# Reading helix replacements against an Hsp90 ATPase activator-like domain

The target is an Activator of Hsp90 ATPase homologue 1/2-like C-terminal domain-containing protein from Bacillales.

Target sequence: MSDQSFVYVTYIATSPEKLWEALTSPEFTQKYFFGTKVQSDWQEGSEVKYFRGNGELDVFGEVLKSKPHEILTFTWNHVDDSEREKPTVVTFELKQFNETVKLTLLHENLKEDDFFERDDTFMGLNNGWPAIISNLKSLMETGETLTPMDI

Starting binder, a 90-residue minibinder: GPSPAARRLIPRIIRVLIILREELKDFSPALKELKELIKALEEAASSSGSSASEALDKAKKTYKTLRRRLEETRQRLRILSYQEVQLKNQ

Predicted complex (target, then binder):
Amino acid sequence: MSDQSFVYVTYIATSPEKLWEALTSPEFTQKYFFGTKVQSDWQEGSEVKYFRGNGELDVFGEVLKSKPHEILTFTWNHVDDSEREKPTVVTFELKQFNETVKLTLLHENLKEDDFFERDDTFMGLNNGWPAIISNLKSLMETGETLTPMDI
Amino acid sequence: GPSPAARRLIPRIIRVLIILREELKDFSPALKELKELIKALEEAASSSGSSASEALDKAKKTYKTLRRRLEETRQRLRILSYQEVQLKNQ
Repeated sequence: MSDQSFVYVTYIATSPEKLWEALTSPEFTQKYFFGTKVQSDWQEGSEVKYFRGNGELDVFGEVLKSKPHEILTFTWNHVDDSEREKPTVVTFELKQFNETVKLTLLHENLKEDDFFERDDTFMGLNNGWPAIISNLKSLMETGETLTPMDI
Repeated sequence: GPSPAARRLIPRIIRVLIILREELKDFSPALKELKELIKALEEAASSSGSSASEALDKAKKTYKTLRRRLEETRQRLRILSYQEVQLKNQ
């Protein structure tokens, strides 16, 4: 039983500044993150809170590193996962290559049981990150999220 | 404002959200108890062998199943919360 990591890499036709805004602003998260609104000052040591579309707290954490337009690291705790001994950690890294940003999501301190796959739902992969980030890419490149799916 | 059909659906979604929230609150103590059982079974399996090892395998499978239900419930809460807002904003 060991800590594991999940890594997701994609390339988005946008600027680092616009992508940073989309990662850190509730106006954007609510569009690509299925109604979820983030709340944080995004300063190191500040709280991070993600609220479901109906306003209920879903995830909370603390900002560990914040270098605007480059890297953002914060802890990730589900409100109903009190048996977990230490928080998981999410890092978004942005690297510009001309008019494209390489976005790397790294999610650390995971356990084997944090990985699951459901072939029959849009959201059924690895904390939903592939669905969320695919929506983000579509929003940044086209102005629209992916077509609404069955849930 | 929401359509007449949406107005009928919103209260049903809210009732399901309440049920899912209550279910989610029950998972934490069950997972804690099962985690402690797995720990005890790991020690027993290393010292005595096959029957403790079989019980350990079953306990690990049960823990994994319950973790998956927890994750599914979280995802359903997120998506249904989103659908509630979408219906209200029609």

Every structure here is modelled, and the binding outcomes are judged from the interfaces in those models, not measured in a laboratory.

## 1. p.Ser81Leu and p.Gln83Met

Q: The parent, meaning the best design so far, is here the starting binder. Both replacements sit in its helix 2. Ser81 lies against the target's Arg52 and Asn54 and hydrogen-bonds to Asn54, while Gln83 touches the target's Ile151. What do a leucine and a methionine do here?

A: Predicted affinity is much lower, and the parent stays. The model no longer places the binder with confidence, so no new contacts can be read. Leucine cannot hydrogen-bond to Asn54 through its side chain, which may contribute, but the pair cannot be separated.

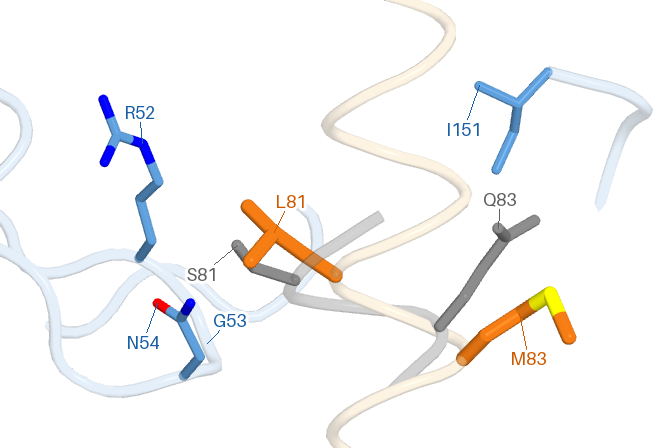
p.Ser81Leu and p.Gln83Met, laid onto the parent's pose, with target residues Arg52, Gly53, Asn54 and Ile151; the old side chains are gray, the new ones orange and the target's residues blue. Each close-up shows one of several predicted models, with close polar atoms joined by dashes; some don't hold up in repeat predictions, and the text doesn't count them.

## 2. p.Leu24Ser

Q: Leu24, in binder helix 1, rests against the target's Asp80. How does a small, polar serine compare?

A: This replacement is predicted to diminish binding, so the parent is kept. Again the binder's placement becomes uncertain, leaving no reliable contacts to compare. Serine offers much less nonpolar surface than leucine, which probably matters even beside a charged neighbor.

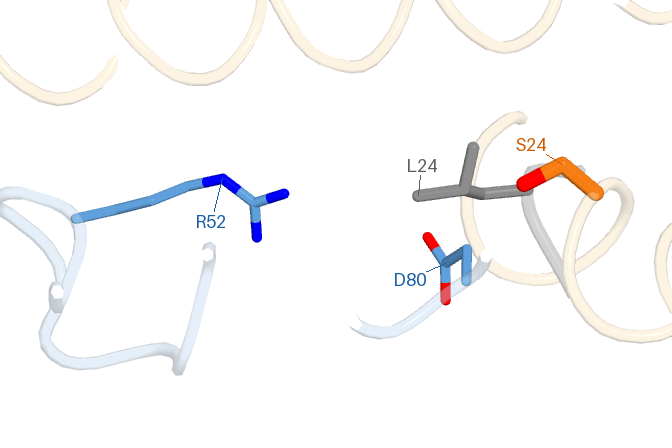
p.Leu24Ser, with target residues Arg52 and Asp80.

## 3. p.Tyr63His and p.Tyr82Trp

Q: Two helix 2 tyrosines change. Tyr63 hydrogen-bonds to the target's Glu83 and touches Asp113; Tyr82 lies against the target's Phe34 and Gly35. Do histidine and tryptophan serve as well?

A: The mutant is predicted to boost binding and becomes the new parent. His63 hydrogen-bonds to both Glu83 and Asp113, and Trp82 keeps Phe34 and Gly35, although binder Lys35 loses its salt bridge with Glu83. Tryptophan's larger aromatic surface plausibly suits Phe34, but the two replacements arrive together.

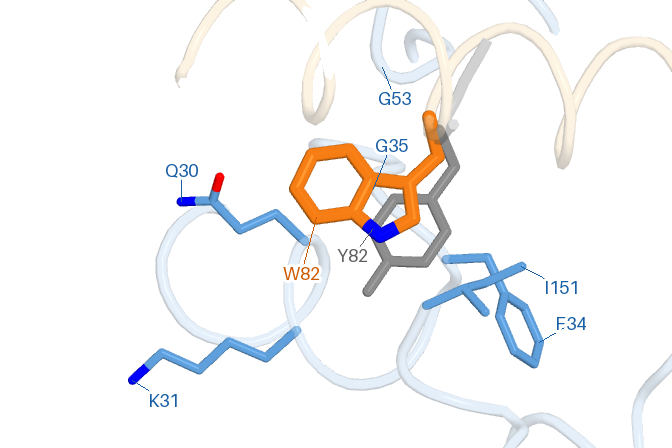
p.Tyr82Trp, with target residues Gln30, Lys31, Phe34, Gly35, Gly53 and Ile151.

## 4. p.Lys32Asp and p.Leu77Val

Q: In helix 1, Lys32 lies along the target's Ser82 and Glu83. In helix 2, Leu77 covers the target's Arg52. What follows from reversing the first charge and trimming the second side chain?

A: Predicted affinity drops sharply, and the parent remains in place. The mutant has no trustworthy placement on the target. An aspartate near Glu83 would bring two negative charges together, a likely problem, though the shorter valine may share the blame.

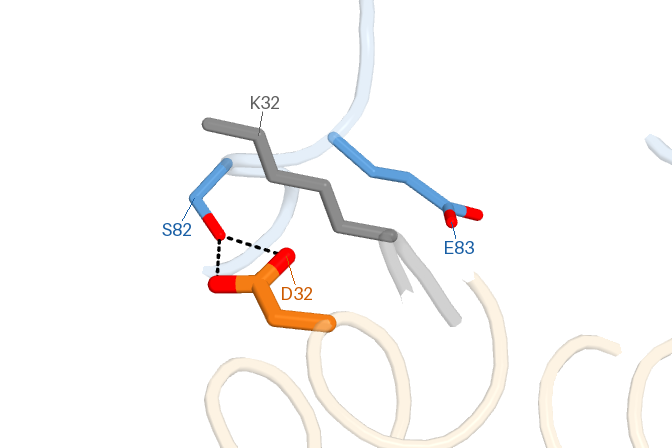
p.Lys32Asp, with target residues Ser82 and Glu83.

## 5. p.Glu71Leu and p.Ile79Met

Q: Glu71, in helix 2, touches the target's Phe116 but sits near Asp114, which is also negative. Ile79, further along the helix, touches the target's Phe34. Are leucine and methionine better neighbors?

A: Together they are predicted to be helpful, and this mutant is the new parent. Leu71 contacts both Asp114 and Phe116, while Met79 holds Phe34 and adds Met123. Removing a like-charge clash and offering nonpolar surface to Phe116 is a reasonable explanation, but neither replacement is tested alone.

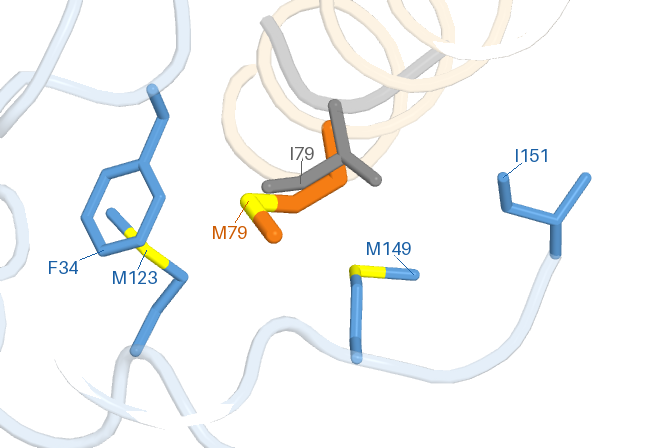
p.Ile79Met, with target residues Phe34, Met123, Met149 and Ile151.

## 6. p.Arg21Ile, p.Pro29Ala, p.Gly49Asp and p.Arg78Tyr

Q: Arg21, in helix 1, forms a salt bridge with the target's Glu56. Pro29, in the same helix, only grazes Ser82, and Gly49, in the loop, has no steady contact. Arg78, in helix 2, touches the target's Phe33, pairs with Asp58 and hydrogen-bonds to the backbone of Asn127. Can four replacements make up for two lost salt bridges?

A: Predicted affinity is higher, so the mutant takes over as parent. Ile21 moves to Arg52; Ala29 and Asp49 have no steady contact. Tyr78 meets Phe33, Phe34, His78 and Asp58, with a hydrogen bond to Asp58. An aromatic ring probably suits the two phenylalanines, yet the credit cannot be divided among the four.

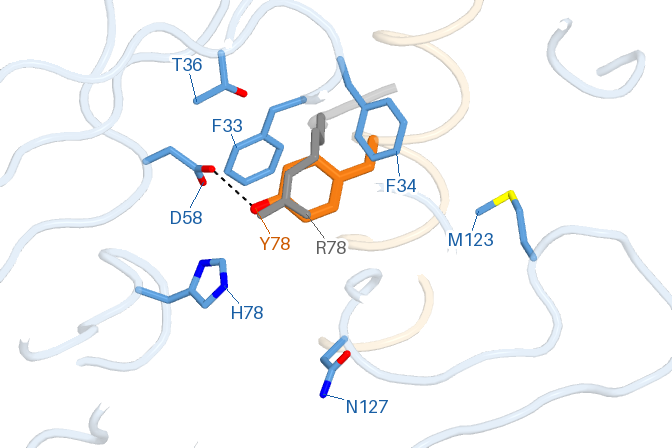
p.Arg78Tyr, with target residues Phe33, Phe34, Thr36, Asp58, His78, Met123 and Asn127.

## 7. p.Tyr78Phe

Q: Tyr78 now touches the target's Phe33, Phe34, Asp58 and His78 and hydrogen-bonds to Asp58. Does its hydroxyl group matter?

A: The replacement is predicted to be harmless, with affinity about the same, and the parent stays. Phe78 gives up Asp58 and His78 but keeps both phenylalanines and gains Met123. The ring, which both versions share, may therefore count for more than the hydroxyl.

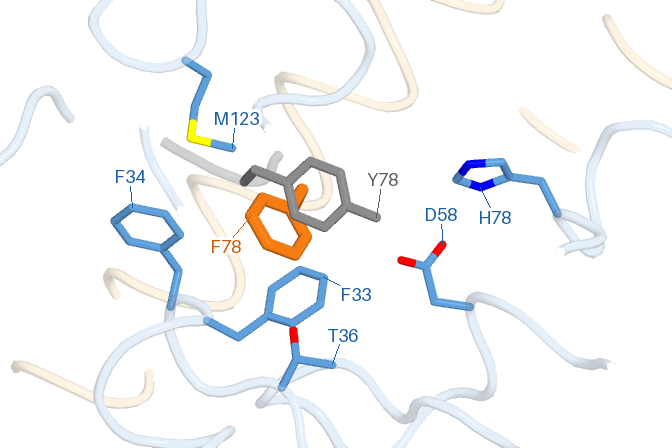
p.Tyr78Phe, with target residues Phe33, Phe34, Thr36, Asp58, His78 and Met123.

## 8. p.Val85Phe

Q: Val85, near the end of helix 2, touches the target's Phe34. What does a much larger aromatic side chain do there?

A: It is predicted to boost binding, and the mutant becomes the parent. Phe85 leaves Phe34 and instead covers the target's Gln30, Lys31 and Gly35. Elsewhere, binder Arg67 loses its salt bridge with Asp113. As the only replacement, Phe85 accounts for the gain, probably because its greater size reaches more of the target.

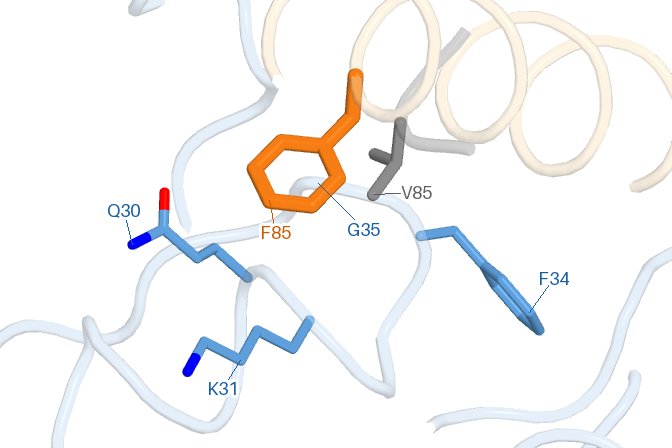
p.Val85Phe, with target residues Gln30, Lys31, Phe34 and Gly35.

## 9. p.Glu36Lys and p.Ser81Asn

Q: Glu36, in helix 1, has no steady contact with the target. Ser81, in helix 2, has only a marginal one, with Phe34. Is there anything to gain from lysine and asparagine?

A: Predicted affinity is essentially unchanged, and the parent is retained. Asn81 hydrogen-bonds to the backbone of the target's Phe34 and Gly53, while Lys36 still touches nothing steadily. The contacts do not explain why the added hydrogen bonds bring no visible benefit.

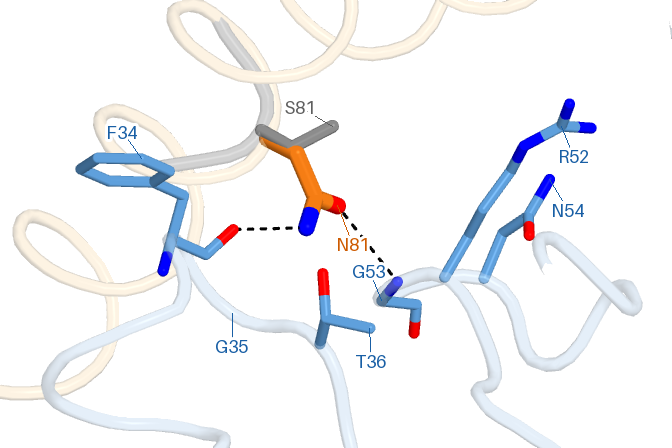
p.Ser81Asn, with target residues Phe34, Gly35, Thr36, Arg52, Gly53 and Asn54.

## 10. p.Ser28Ile, p.His63Thr, p.Arg68Met and p.Leu71Met

Q: Ser28, in helix 1, hydrogen-bonds to the target's Ser82 and to the backbone of Asp80, which it also touches. In helix 2, His63 hydrogen-bonds to Glu83, Arg68 touches Phe116, and Leu71 touches Asp114 and Phe116. How does this mostly less polar set fare?

A: The mutant is predicted to diminish binding and is not carried forward. Ile28 keeps only its contact with Asp80, Thr63 has no steady contact, and Met68 and Met71 both touch Phe116. Lost hydrogen bonds at 28 and 63 are a plausible cause, but no single replacement can be blamed.

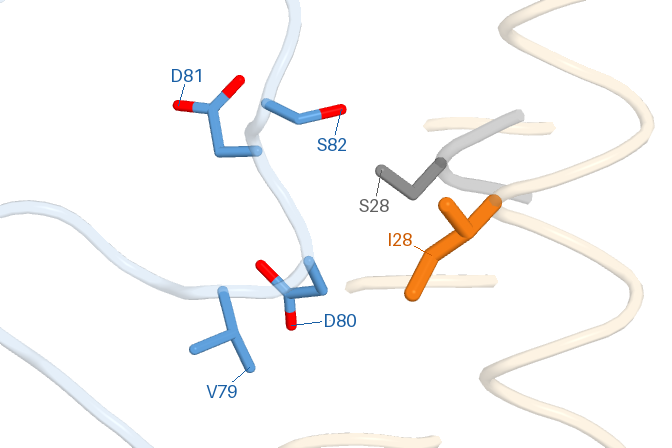
p.Ser28Ile, with target residues Val79, Asp80, Asp81 and Ser82.

## 11. p.Ile21Ala, p.Gln75Met, p.Leu80Ile and p.Trp82Phe

Q: Ile21, in helix 1, covers the target's Arg52. In helix 2, Gln75 touches Phe116 and Met123 and hydrogen-bonds to the backbone of Met123; Leu80 has no steady contact; Trp82 reaches Phe34, Phe122, Asn135, Leu146 and Pro148. Can the interface absorb all four changes?

A: Predicted affinity is much lower, and the parent stays. Phe82 retains only Phe34, Ala21 has just a fleeting contact with Glu56, Met75 touches Met123 and Asn127, and Ile80 remains without steady contact. Smaller side chains at 21 and 82 probably cover less of the target, though the shares are unknown.

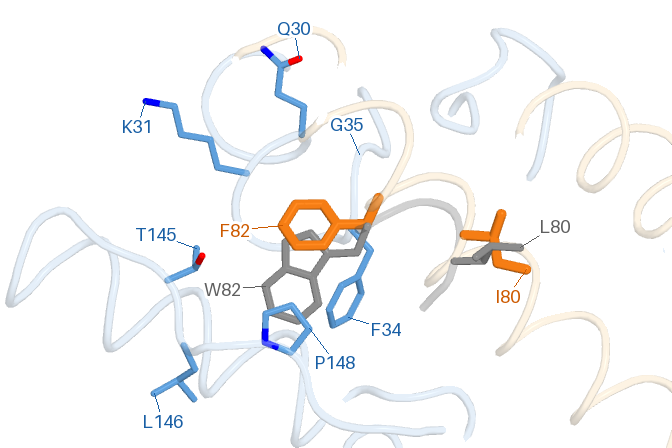
p.Trp82Phe and p.Leu80Ile, with target residues Gln30, Lys31, Phe34, Gly35, Thr145, Leu146 and Pro148.

## 12. p.Trp82Tyr

Q: With Trp82 still spanning the target's Phe34, Phe122, Asn135, Leu146 and Pro148, what does tyrosine do when it is the only replacement?

A: It is predicted to be harmful, and the parent keeps its tryptophan. Tyr82 touches Phe34 and Gly35 but loses the other four residues. The smaller ring system likely cannot cover the same area.

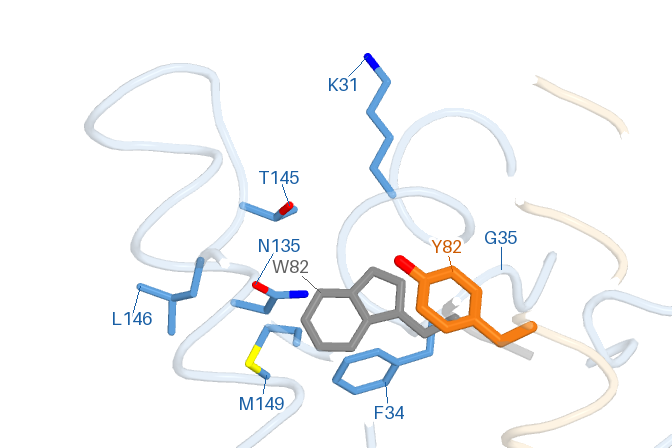
p.Trp82Tyr, with target residues Lys31, Phe34, Gly35, Asn135, Thr145, Leu146 and Met149.

## 13. p.Lys32Arg

Q: Lys32, in helix 1, now makes only slight contact with the target's Ser82 and Glu83. Does it matter which positively charged residue sits here?

A: Hardly: predicted affinity is about the same, and the parent stands. Arg32 hydrogen-bonds to Ser82. Both side chains carry a positive charge, which may be why they are interchangeable beside Glu83.

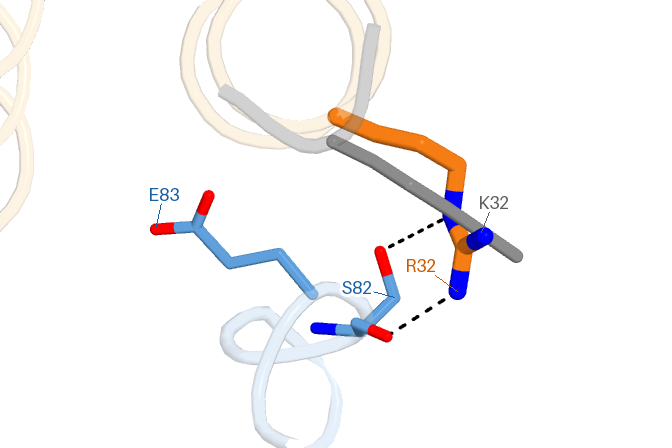
p.Lys32Arg, with target residues Ser82 and Glu83.

## 14. p.Ser51Glu and p.Ser81Asn

Q: Ser51, in helix 2, has no steady contact with the target, and Ser81 only brushes Phe34. What does asparagine at 81 do with this different partner?

A: The mutant is predicted to be neutral, so the parent is unchanged. Asn81 again hydrogen-bonds to the backbone of Phe34 and Gly53, Glu51 has no steady contact, and binder Leu71 loses Asp114. Nothing in the contacts shows clearly why the balance comes out even.

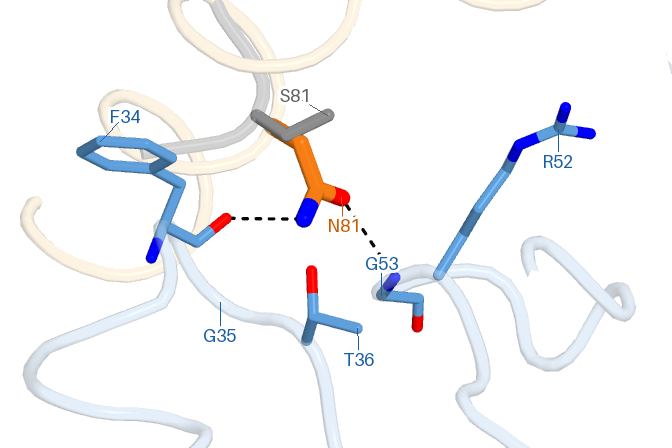
p.Ser81Asn, with target residues Phe34, Gly35, Thr36, Arg52 and Gly53.

## 15. p.Lys35Arg, p.Arg68Gln, p.Arg76Ile and p.Tyr78Glu

Q: Lys35, in helix 1, hydrogen-bonds to the backbone of the target's Glu83 and pairs with Glu85. In helix 2, Arg68 touches Phe116, Arg76 sits near the like-charged Arg118, and Tyr78 meets Phe33, Phe34, Asp58, His78 and Met123, with a hydrogen bond to Asp58. What becomes of this network?

A: Predicted affinity is much lower, and the mutant is dropped. Its position on the target is too uncertain for contacts to be read. Glu78 would replace an aromatic ring with a negative charge near Asp58, a likely weakness, but three other changes accompany it.

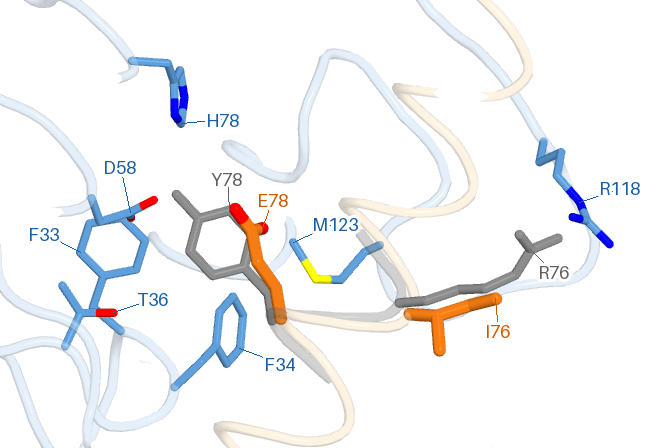
p.Tyr78Glu and p.Arg76Ile, laid onto the parent's pose, with target residues Phe33, Phe34, Thr36, Asp58, His78, Arg118 and Met123.

## 16. p.Ile21Phe and p.Lys35Met

Q: Both replacements are in helix 1. Ile21 covers the target's Arg52, and Lys35 hydrogen-bonds to the backbone of Glu83 and pairs with Glu85. Can extra nonpolar bulk substitute for a charge?

A: The pair is predicted to diminish binding, and the parent stays. Phe21 touches Arg52 and Asn54, but Met35 has only a faint contact with Glu83. Losing the positive charge beside two glutamates is a plausible reason, though Phe21 is not tested separately.

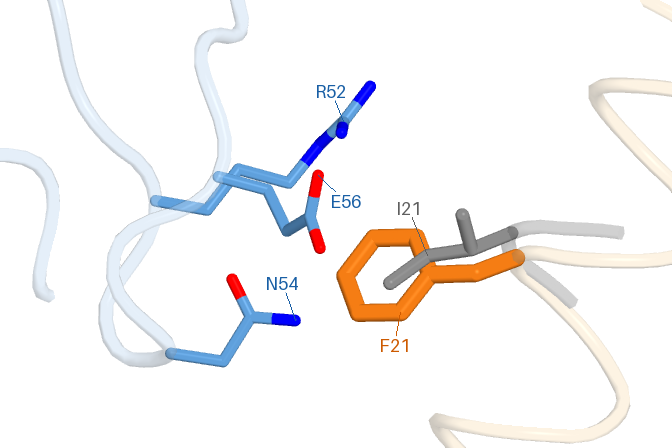
p.Ile21Phe, with target residues Arg52, Asn54 and Glu56.

## The overall best design

The mutant with p.Val85Phe is the overall best, with predicted affinity much higher than the starting binder's.

Final binder sequence: GPSPAARRLIPRIIRVLIILIEELKDFSAALKELKELIKALEEAASSSDSSASEALDKAKKTHKTLRRRLLETRQRLYMLSWQEFQLKNQ

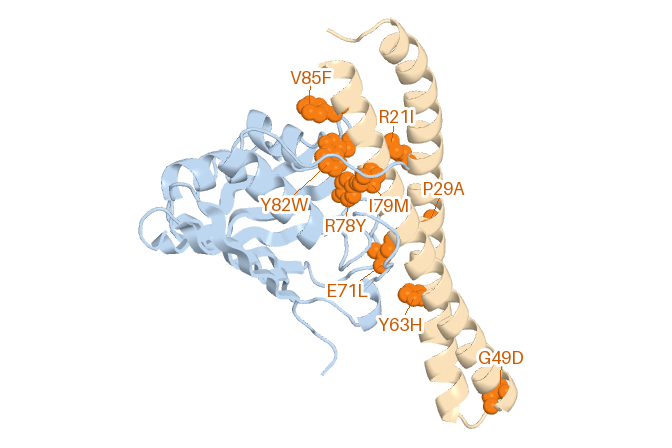
The whole final complex, with the target pale blue, the binder pale orange and the side chains that differ from the start shown as orange spheres.

## What this target wants from a binder

Q: Which positions carry the interface, and what does each need?

A: The predictions favor a broad aromatic face on helix 2. Position 82 wants tryptophan: tyrosine alone is worse, and phenylalanine appears in a much worse group. Position 85 favors phenylalanine over valine, and 78 accepts tyrosine or phenylalanine. Leu71 and Met79 add nonpolar contacts around Phe116, Phe34 and Met123, though their gain is shared. On helix 1, Leu24 is preferred to serine.

The target's acidic patch, from Asp80 to Glu85 with Asp113 and Asp114, appears to suit positive or hydrogen-bonding side chains: Ser28, Lys35, His63, Arg67 and Arg74. Lysine and arginine are equivalent at 32.

Q: What is best avoided?

A: Negative charge facing acidic residues looks risky, as at 32 and 78, although both cases come from combined mutants. So do trimming Trp82 and removing the charge at 35, the latter again seen only in a pair. At 81, serine or asparagine seems safer than leucine, with the same caution. Added hydrogen bonds at 81 or 32 bring no predicted gain, so a new contact is not by itself an improvement.